Target (NusG-like N-terminal domain-containing protein, Lachnospiraceae): MFLIWYILHCEKGKEKQAAELLRQRYCCLGKDEIFLITFEKMRRYNGNWHCQEETFLKGCVFAKIDSRKRLEKAAKETAVFRELGVGMYSLKLLKPERDFLEDMGGNTHCIAMSKGYIRDGETFVTEGPLCGRECKIRKIDRHKRMARIDSPLQIYQDQGLWTGLEIMAKS
Starting binder (a 64-residue minibinder, the first working design): MDLILNESQLKLFEKLKKDLEKFEKENFSKIKKEFGFSDEEVEELFDYMEIMLAKIVLMSKKKQ

This is the structural model for those sequences.
């Protein structure tokens, strides 16, 4: 089943507000979705590790909808959208980009923690969305339980993206 | 991530996007036949070209 994904950009930190307002203005029905992509992040505080969700692509709102024109009209017609990001526009995701993000985030649009190990300087992922994608891992921060991967998006390839990876053993 | 277009950049992008859409509509079948592309390959070409237009418009203020 192939659904077209659109991406809209907004000011960093305003993604939840933008998505909620877009849902209301577009009036999502049936299988329409306007969403963010998040990842599971481990944070340490009060002496314990806690799993939290963090925005994977800051400043990005995604839409699986049937009318690009109606989406763009909804985005342009509110003063709140102008406050969230002047000149909001949409782009259609390329098939490889959409496939990657859909596979990573699944139906929840949340990229789960991956698990793996390091053997003789090589990383092997045994569990989670990075399984089979070891060649895309550019850096591992074992203390923060995170890995940096190449951005899947053509519009933004000048920075890597962080997602969860726990290294269970190193030999 | 600085993917926000200012007002003049947005006007430029919207104009270029409309011109690209018109070019696509008028030339889709010709390009398909001349290069032996499937419908999906031509569609992907134009989607990629739209992304490149966005990149170019984002760069337009760096020279000023």
């Amino acid at each position: 089943m192939f659904l077209i994904w659109y991406i809209l950009h907004c000011e960093k930190g305003k993604e939840k507000q933008a998505a909620e307002l877009l849902r209301q203005r577009y009036c999502c029905l049936g299988k329409d979705e306007i969403f963010l992509i998040t990842f599971e992040k481990m944070r340490r505080y009060n002496g314990n590790w806690h799993c939290q969700e963090e925005t994977f692509l800051k400043g990005c709102v995604f839409a699986k909808i049937d009318s690009r024109k109606r989406l763009e009209k909804a985005a342009k017609e509110t003063a709140v959208f102008r406050e969230l990001g002047v000149g909001m526009y949409s782009l259609k995701l390329l098939k490889p980009e959409r496939d990657f993000l859909e596979d990573m985030g699944g139906n929840t649009h949340c990229i789960a923690m991956s698990k793996g190990y390091i053997r003789d300087g090589e990383t092997f992922v045994t569990e989670g969305p990075l399984c089979g994608r070891e060649c895309k891992i550019r850096k591992i921060d074992r203390h923060k339980r995170m890995a940096r991967i190449d951005s899947p998006l053509q519009i933004y390839q000048d920075q890597g993206l962080w997602t969860g990876l726990e290294i269970m053993a190193k030999s | 991530m600085d993917l926000i277009l200012n007002e003049s950049q947005l006007k430029l992008f919207e104009k270029l996007k409309k011109d690209l859409e018109k070019f696509e509509k008028e030339n889709f079948s010709k390009i398909k036949k001349e290069f032996g592309f499937s419908d999906e390959e031509v569609e992907e070409l134009f989607d990629y070209m739209e992304i490149m237009l966005a990149k170019i418009v984002l760069m337009s203020k760096k020279k000023q």

The binder was a short N-terminal loop followed by two helices. Its loop lay near His9, Tyr89, Ile155 and Tyr156 of the target. Helix 1 faced the target strand around Tyr89, with binder Lys17 reaching target Glu72. Helix 2 crossed the stretch from Leu91 to Leu94 and the loop at Gln154 and Ile155, and its Glu50 formed a salt bridge with target Arg68. The site therefore mixed greasy and aromatic surface with charges of both signs.

No effect described here has been checked at the bench; structures and outcomes alike are computed predictions. Each mutant was compared with the working design of its moment, and replaced it only if it was predicted to be better.

## Mutant 1: p.Phe13Tyr and p.Ala54Glu

If these substitutions were made together, binding to the target was predicted to be far poorer. The working design stayed as it was. On helix 1, Phe13 had packed against target Tyr89; on helix 2, Ala54 had packed against target Leu91. The model settled on no reliable bound arrangement for the mutant, so no new contacts could be read. Glu54 would have put a charge beside a greasy leucine, a plausible cause, but the pair was not separated.

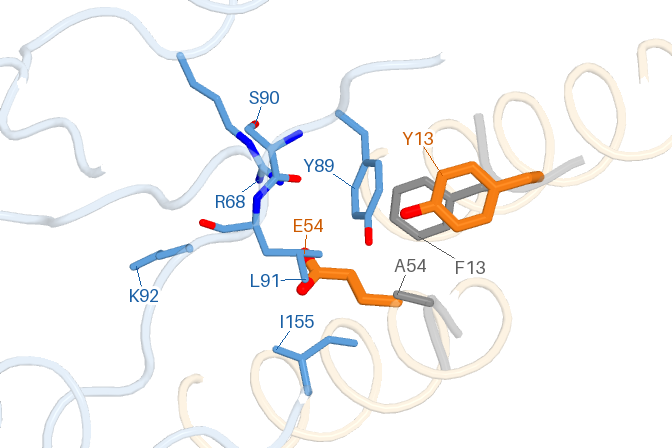
Close-up of p.Ala54Glu and p.Phe13Tyr laid onto the earlier design's pose, with target residues including Tyr89 and Leu91; the old side chains are gray, the new ones orange and the target's residues blue. Only one of the repeated predictions is pictured each time, with dashes for its possible hydrogen bonds; the description keeps to bonds found in a majority of the models.

## Mutant 2: p.Lys17Glu

Looking at p.Lys17Glu, the predicted binding verdict was strongly unfavorable, and the substitution was dropped. Lys17, on helix 1, had formed a salt bridge with target Glu72 while sitting close to the like charge of target Arg68. The mutant gave no dependable pose. The likely reason is charge: a glutamate cannot pair with Glu72 and would tend to repel it.

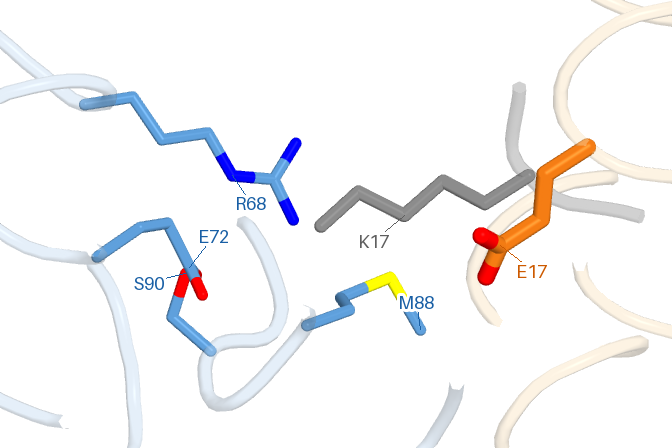
Close-up of p.Lys17Glu with target residues Arg68, Glu72, Met88 and Ser90.

## Mutant 3: p.Leu3Tyr and p.Glu50Tyr

The target was modelled with this double mutant, which was predicted to associate far less readily than the working design. Neither substitution was kept. In the loop, Leu3 had packed on target His9, Ile155 and Tyr156, and its backbone had hydrogen-bonded to target Tyr89. On helix 2, Glu50 had paired with target Arg68 and packed on Leu91. No trustworthy placement emerged for either tyrosine. Losing the negative charge opposite Arg68 may have mattered, but this mutant could not show which substitution did the harm.

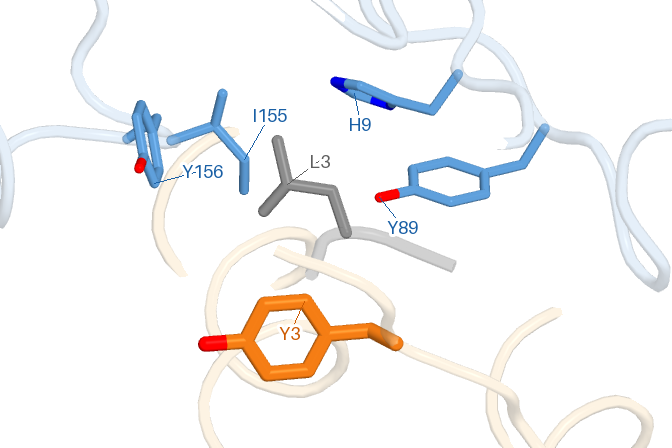
Close-up of p.Leu3Tyr laid onto the earlier design's pose, with target residues His9, Tyr89, Ile155 and Tyr156.

## Mutant 4: p.Phe13Glu

The verdict on p.Phe13Glu was a large predicted reduction in binding, so Phe13 remained. This helix 1 residue had packed on target Tyr89, one aromatic ring against another. With glutamate there, the model could not place the binder with confidence. As an inference, a charged side chain was a poor replacement for a greasy ring at this aromatic spot. Here the substitution stood alone, so the result belongs to it.

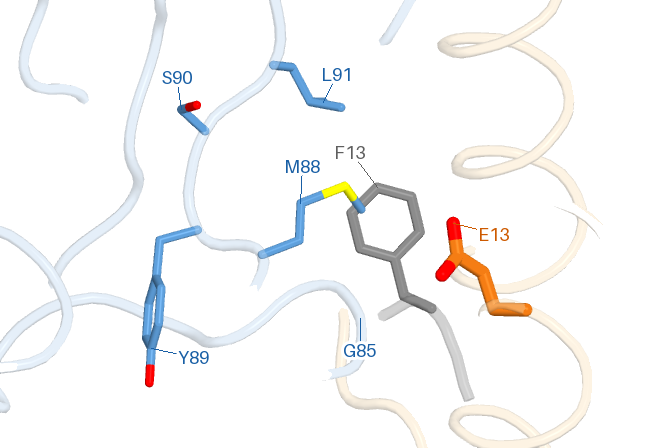
Close-up of p.Phe13Glu with target residues including Met88, Tyr89 and Leu91.

## Mutant 5: p.Leu3Pro and p.Asp47Ala

The model said that this pair strengthened the interface with the target, and the double mutant became the working design. In the loop, Pro3 kept the packing on target His9 and Tyr156 and the backbone hydrogen bond to Tyr89, but gave up Ile155. On helix 2, Asp47 had both packed on target Lys92 and formed a salt bridge with it; Ala47 kept only the packing.

Elsewhere, binder Glu24 took up a salt bridge with Lys92, Glu21 formed one with target Arg68, and the Lys17 side chain hydrogen-bonded to the backbone of target Ser90. Tyr48 lost its packing on Gln154. The new polar contacts on helix 1 may explain the predicted gain, though the two substitutions cannot be credited separately.

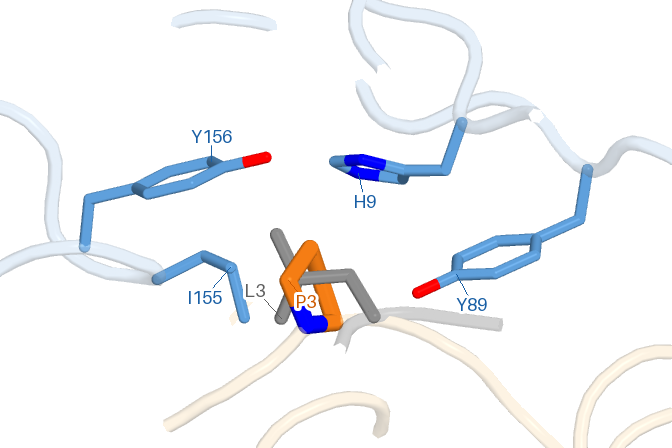
Close-up of p.Leu3Pro with target residues His9, Tyr89, Ile155 and Tyr156.

## Mutant 6: p.Lys55Ala

If p.Lys55Ala was made, binding to the target was predicted to be far poorer, and the lysine was retained. Near the end of helix 2, Lys55 had packed on target Gln154 and Ile155, and its side chain had hydrogen-bonded to both the side chain and the backbone of Gln154. The mutant had no pose worth interpreting. Alanine is too short and too nonpolar to replace those contacts, which probably accounts for the loss.

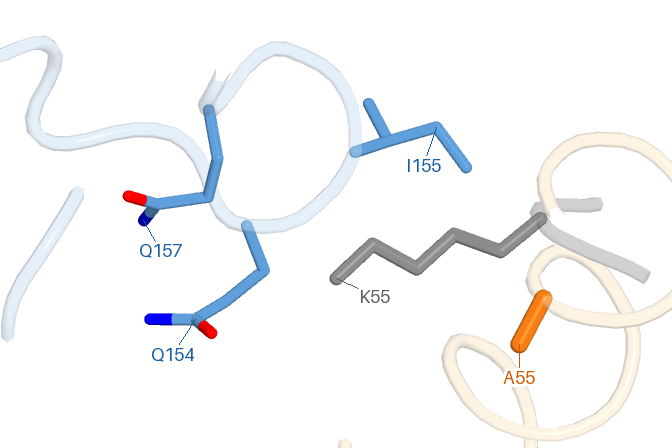
Close-up of p.Lys55Ala with target residues Gln154, Ile155 and Gln157.

## Mutant 7: p.Glu14Arg and p.Lys17Leu

Looking at this helix 1 pair, the predicted binding verdict was strongly unfavorable, and the working design was unchanged. Glu14 had sat near the like charge of target Glu72; Arg14 instead made only slight contact with target Gly85 and Val86. Lys17 had paired with Glu72, packed on Arg68 and hydrogen-bonded to the backbone of Ser90; Leu17 packed on target Met88 alone.

The whole binder shifted, and Pro3 lost its contacts with His9, Tyr89 and Tyr156. Losing the charge at position 17 is a reasonable suspect, but the pair left the question open.

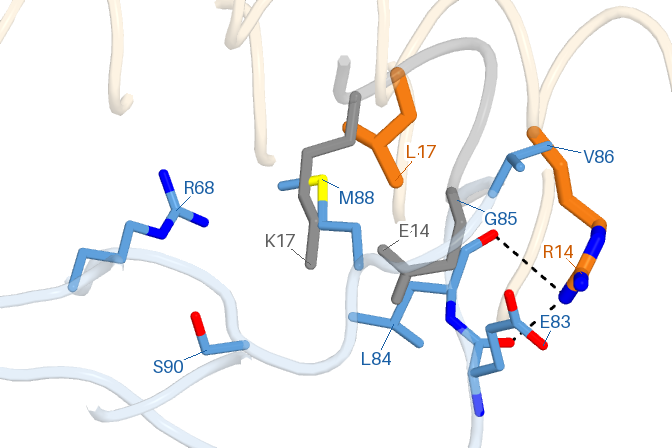
Close-up of p.Lys17Leu and p.Glu14Arg with target residues including Arg68, Val86 and Met88.

## Mutant 8: p.Tyr48Thr and p.Lys55Ser

The target was modelled with this helix 2 double mutant, which was predicted to associate far less readily than the working design. Both substitutions were discarded. Tyr48 had packed on target Leu94, while Lys55 had held Gln154 and packed on Ile155. No convincing pose was found. Serine is much shorter than lysine and, since p.Lys55Ala alone had fared just as badly, the change at 55 might have been enough. The share due to Tyr48 remained unknown.

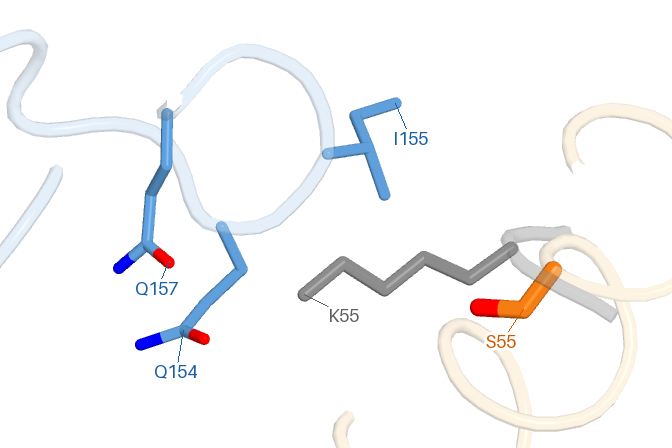
Close-up of p.Lys55Ser with target residues Gln154, Ile155 and Gln157.

## Mutant 9: p.Leu5Arg and p.Phe13Ile

The verdict on this pair was a large predicted reduction in binding, and neither substitution was carried forward. Leu5, in the loop, and Phe13, on helix 1, had both packed on target Tyr89, with Phe13 also touching Leu91. The model offered no arrangement it could support. Arginine brought a charge to a greasy contact and isoleucine removed an aromatic ring; either could have hurt, and the mutant did not tell them apart.

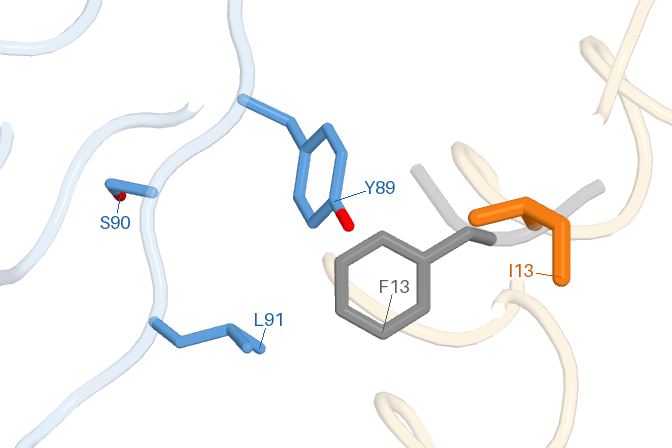
Close-up of p.Phe13Ile laid onto the earlier design's pose, with target residues Tyr89, Ser90 and Leu91.

## Mutant 10: p.Leu5Met and p.Glu44Tyr

The model said that this pair strengthened the interface with the target, and the double mutant became the working design. Met5 kept the loop's packing on target Tyr89. On helix 2, Glu44 had packed on target Leu94 and Lys95, and its side chain had hydrogen-bonded to the backbone of Lys95. Tyr44 lost that hydrogen bond but kept the packing and added Phe2 and Ile4 of the target.

Nearby, binder Glu40 formed a salt bridge with Lys95, while Lys55 lost its hydrogen bond to the backbone of Gln154. The large aromatic side chain probably suited this greasy patch, although the substitutions were tested only together.

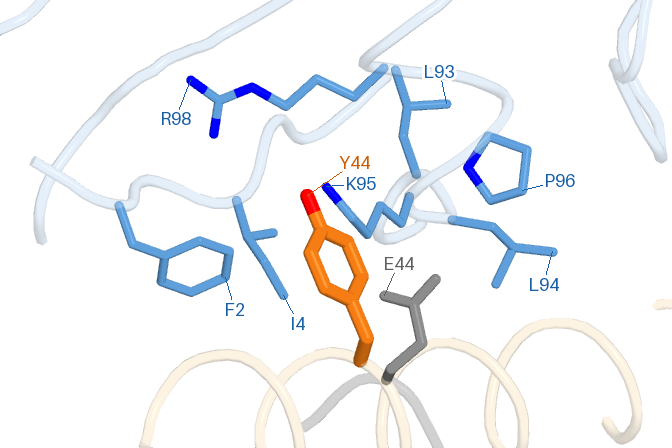
Close-up of p.Glu44Tyr with target residues including Phe2, Ile4, Leu94 and Lys95.

## Mutant 11: p.Glu40Tyr and p.Glu43Lys

If these substitutions were made together, binding to the target was predicted to be poorer, and the working design stood. On helix 2, Glu40 had packed on target Phe2 and paired with Lys95, and Glu43 had packed on Phe2 and Ile4. Tyr40 and Lys43 both moved to target Leu3. Binder Tyr44 gained contacts with Leu3 but lost Phe2. A likely cost was the loss of negative charge near Lys95, though the two changes were not separated.

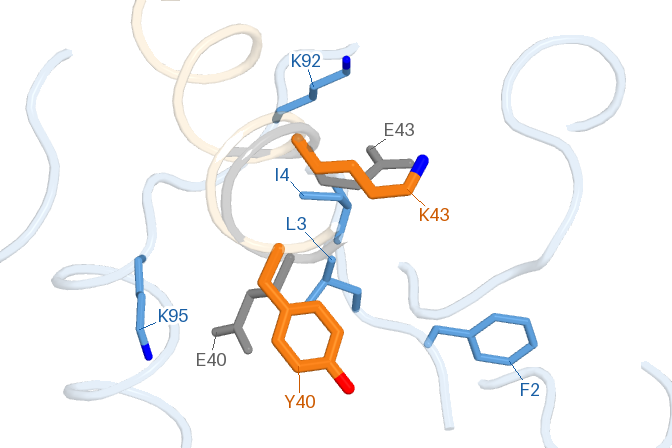
Close-up of p.Glu43Lys and p.Glu40Tyr with target residues including Phe2, Leu3, Ile4 and Lys95.

## Mutant 12: p.Ala47Leu

Looking at p.Ala47Leu, the predicted binding verdict was strongly unfavorable, so Ala47 was kept. This small helix 2 residue had packed on target Lys92. With leucine, no credible pose was returned. The added bulk may not have fitted; unlike the original aspartate, leucine also had no charge to offer Lys92 in return.

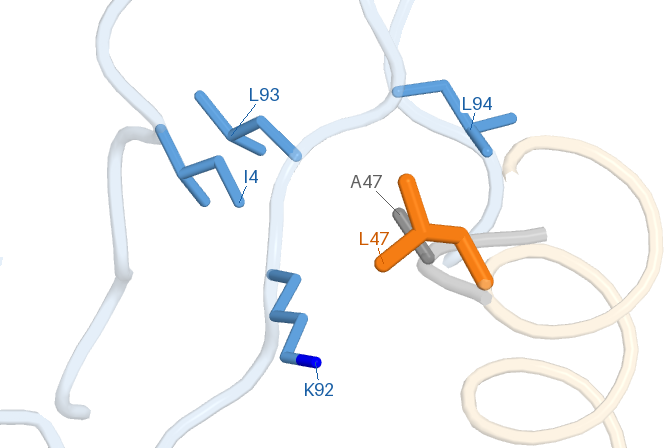
Close-up of p.Ala47Leu with target residues Ile4, Lys92, Leu93 and Leu94.

## Mutant 13: p.Phe46Met

The target was modelled with the p.Phe46Met variant, which was predicted to associate less readily than the working design. Phe46 was kept. On helix 2 it had only grazed target Lys92, and Met46 made no lasting contact at all. The larger changes lay on helix 1, where Glu21 and Glu24 lost their salt bridges with target Arg68 and Lys92. Those losses fit the poorer prediction, but the contacts do not show why a change at position 46 caused them.

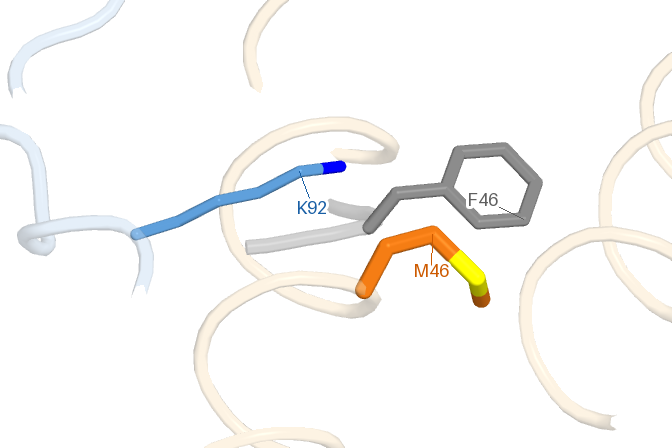
Close-up of p.Phe46Met with target residue Lys92.

## Mutant 14: p.Glu50Tyr

The verdict on p.Glu50Tyr was a large predicted reduction in binding, and Glu50 remained. This helix 2 residue had paired with target Arg68, packed on Lys92 and hydrogen-bonded through its side chain to the Lys92 backbone. Tyr50 did no more than brush Leu91. Tyrosine has no negative charge to offer Arg68, the simplest explanation. Made alone this time, the substitution was damaging by itself, which leaves p.Leu3Tyr from Mutant 3 unjudged.

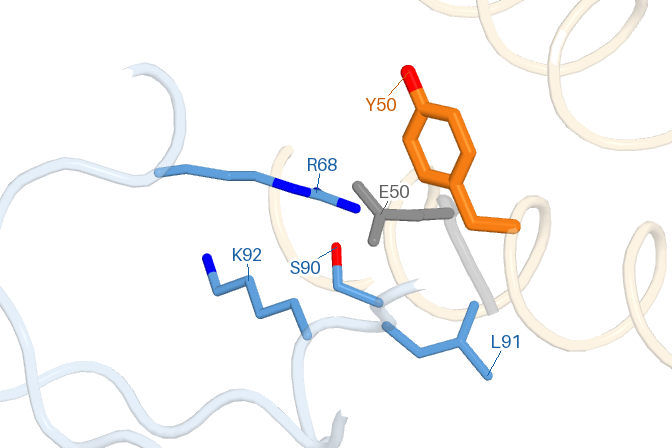
Close-up of p.Glu50Tyr with target residues Arg68, Ser90, Leu91 and Lys92.

## Mutant 15: p.Ile4His

The model said that p.Ile4His strengthened the interface with the target, and it was carried into the working design. In the loop, Ile4 had packed on target His9; His4 packed on Val86 instead. On helix 2, Glu40 and Glu43 moved from target Phe2 to Leu3, and the Tyr44 side chain hydrogen-bonded to the Leu3 backbone. The gain belonged to this single substitution, but contacts were exchanged more than added, so they do not clearly explain it.

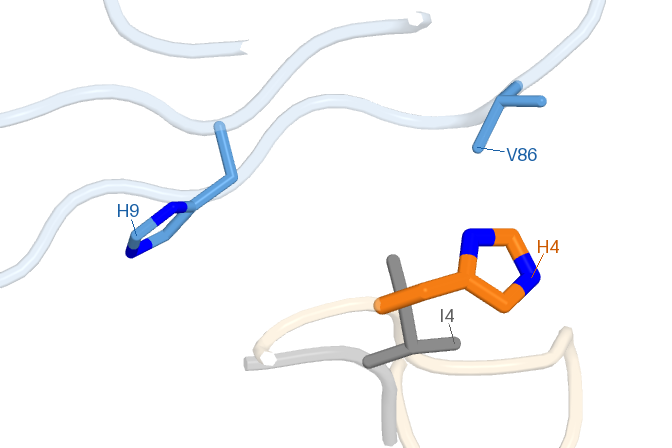
Close-up of p.Ile4His with target residues His9 and Val86.

## Mutant 16: p.Lys17Leu

If p.Lys17Leu was made, binding to the target was predicted to be far poorer, and the lysine stayed. Leu17 again packed on target Met88, giving up the salt bridge with Glu72 and the hydrogen bond to the Ser90 backbone. The binder shifted, and Pro3 again lost His9, Tyr89 and Tyr156. Without a positive charge, position 17 could not answer Glu72, the probable root of the loss. The substitution was harmful without p.Glu14Arg, whose own effect stayed unknown.

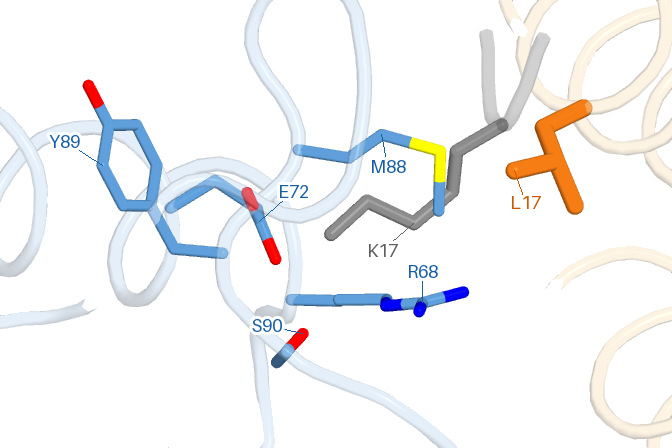
Close-up of p.Lys17Leu with target residues including Arg68, Glu72, Met88 and Ser90.

## What this target wants from a binder

The overall best was the design from Mutant 15, predicted to bind far better than the starting binder. It carried p.Leu3Pro, p.Ile4His, p.Leu5Met, p.Glu44Tyr and p.Asp47Ala.

Final design: MDPHMNESQLKLFEKLKKDLEKFEKENFSKIKKEFGFSDEEVEYLFAYMEIMLAKIVLMSKKKQ

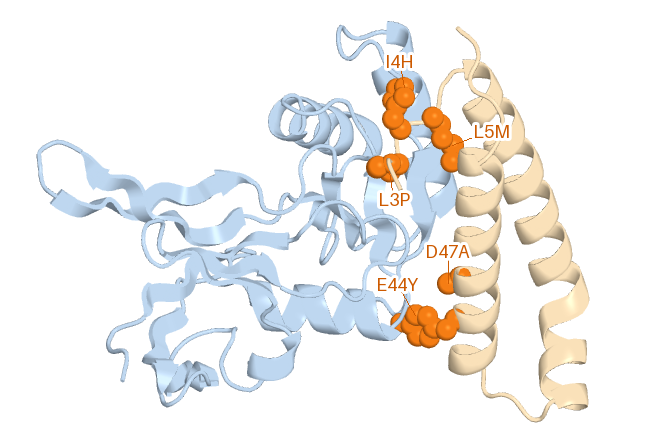
The whole final complex, with the target in pale blue, the binder in pale orange and the side chains that differ from the start as orange spheres.

The predictions favored charges matched to the target's own. Position 17 needed a positive side chain for target Glu72: glutamate and leucine each failed there alone. Position 50 needed a negative one for Arg68, and tyrosine did not serve. Position 55 favored a long, polar lysine at Gln154 and Ile155; alanine failed alone, and serine failed in company. Acidic residues at 40 and 43 also looked worth keeping, though they were replaced only together.

Against the greasy and aromatic surface, the predictions favored phenylalanine at 13, facing Tyr89 and Leu91. Glutamate clearly failed there, while tyrosine and isoleucine were tried only alongside other changes. Tyrosine at 44 appeared to suit the patch around Ile4 and Leu94, but it arrived with Met5. Position 47 favored a small alanine over leucine beside Lys92, and Phe46 was better left alone, for reasons the contacts leave unclear.

In the loop, proline at 3 and methionine at 5 were accepted as parts of pairs, and histidine at 4 on its own merit. The things to avoid were removing or reversing the charges at 17 and 50, shortening Lys55, placing a charge at 13, and adding bulk at 47.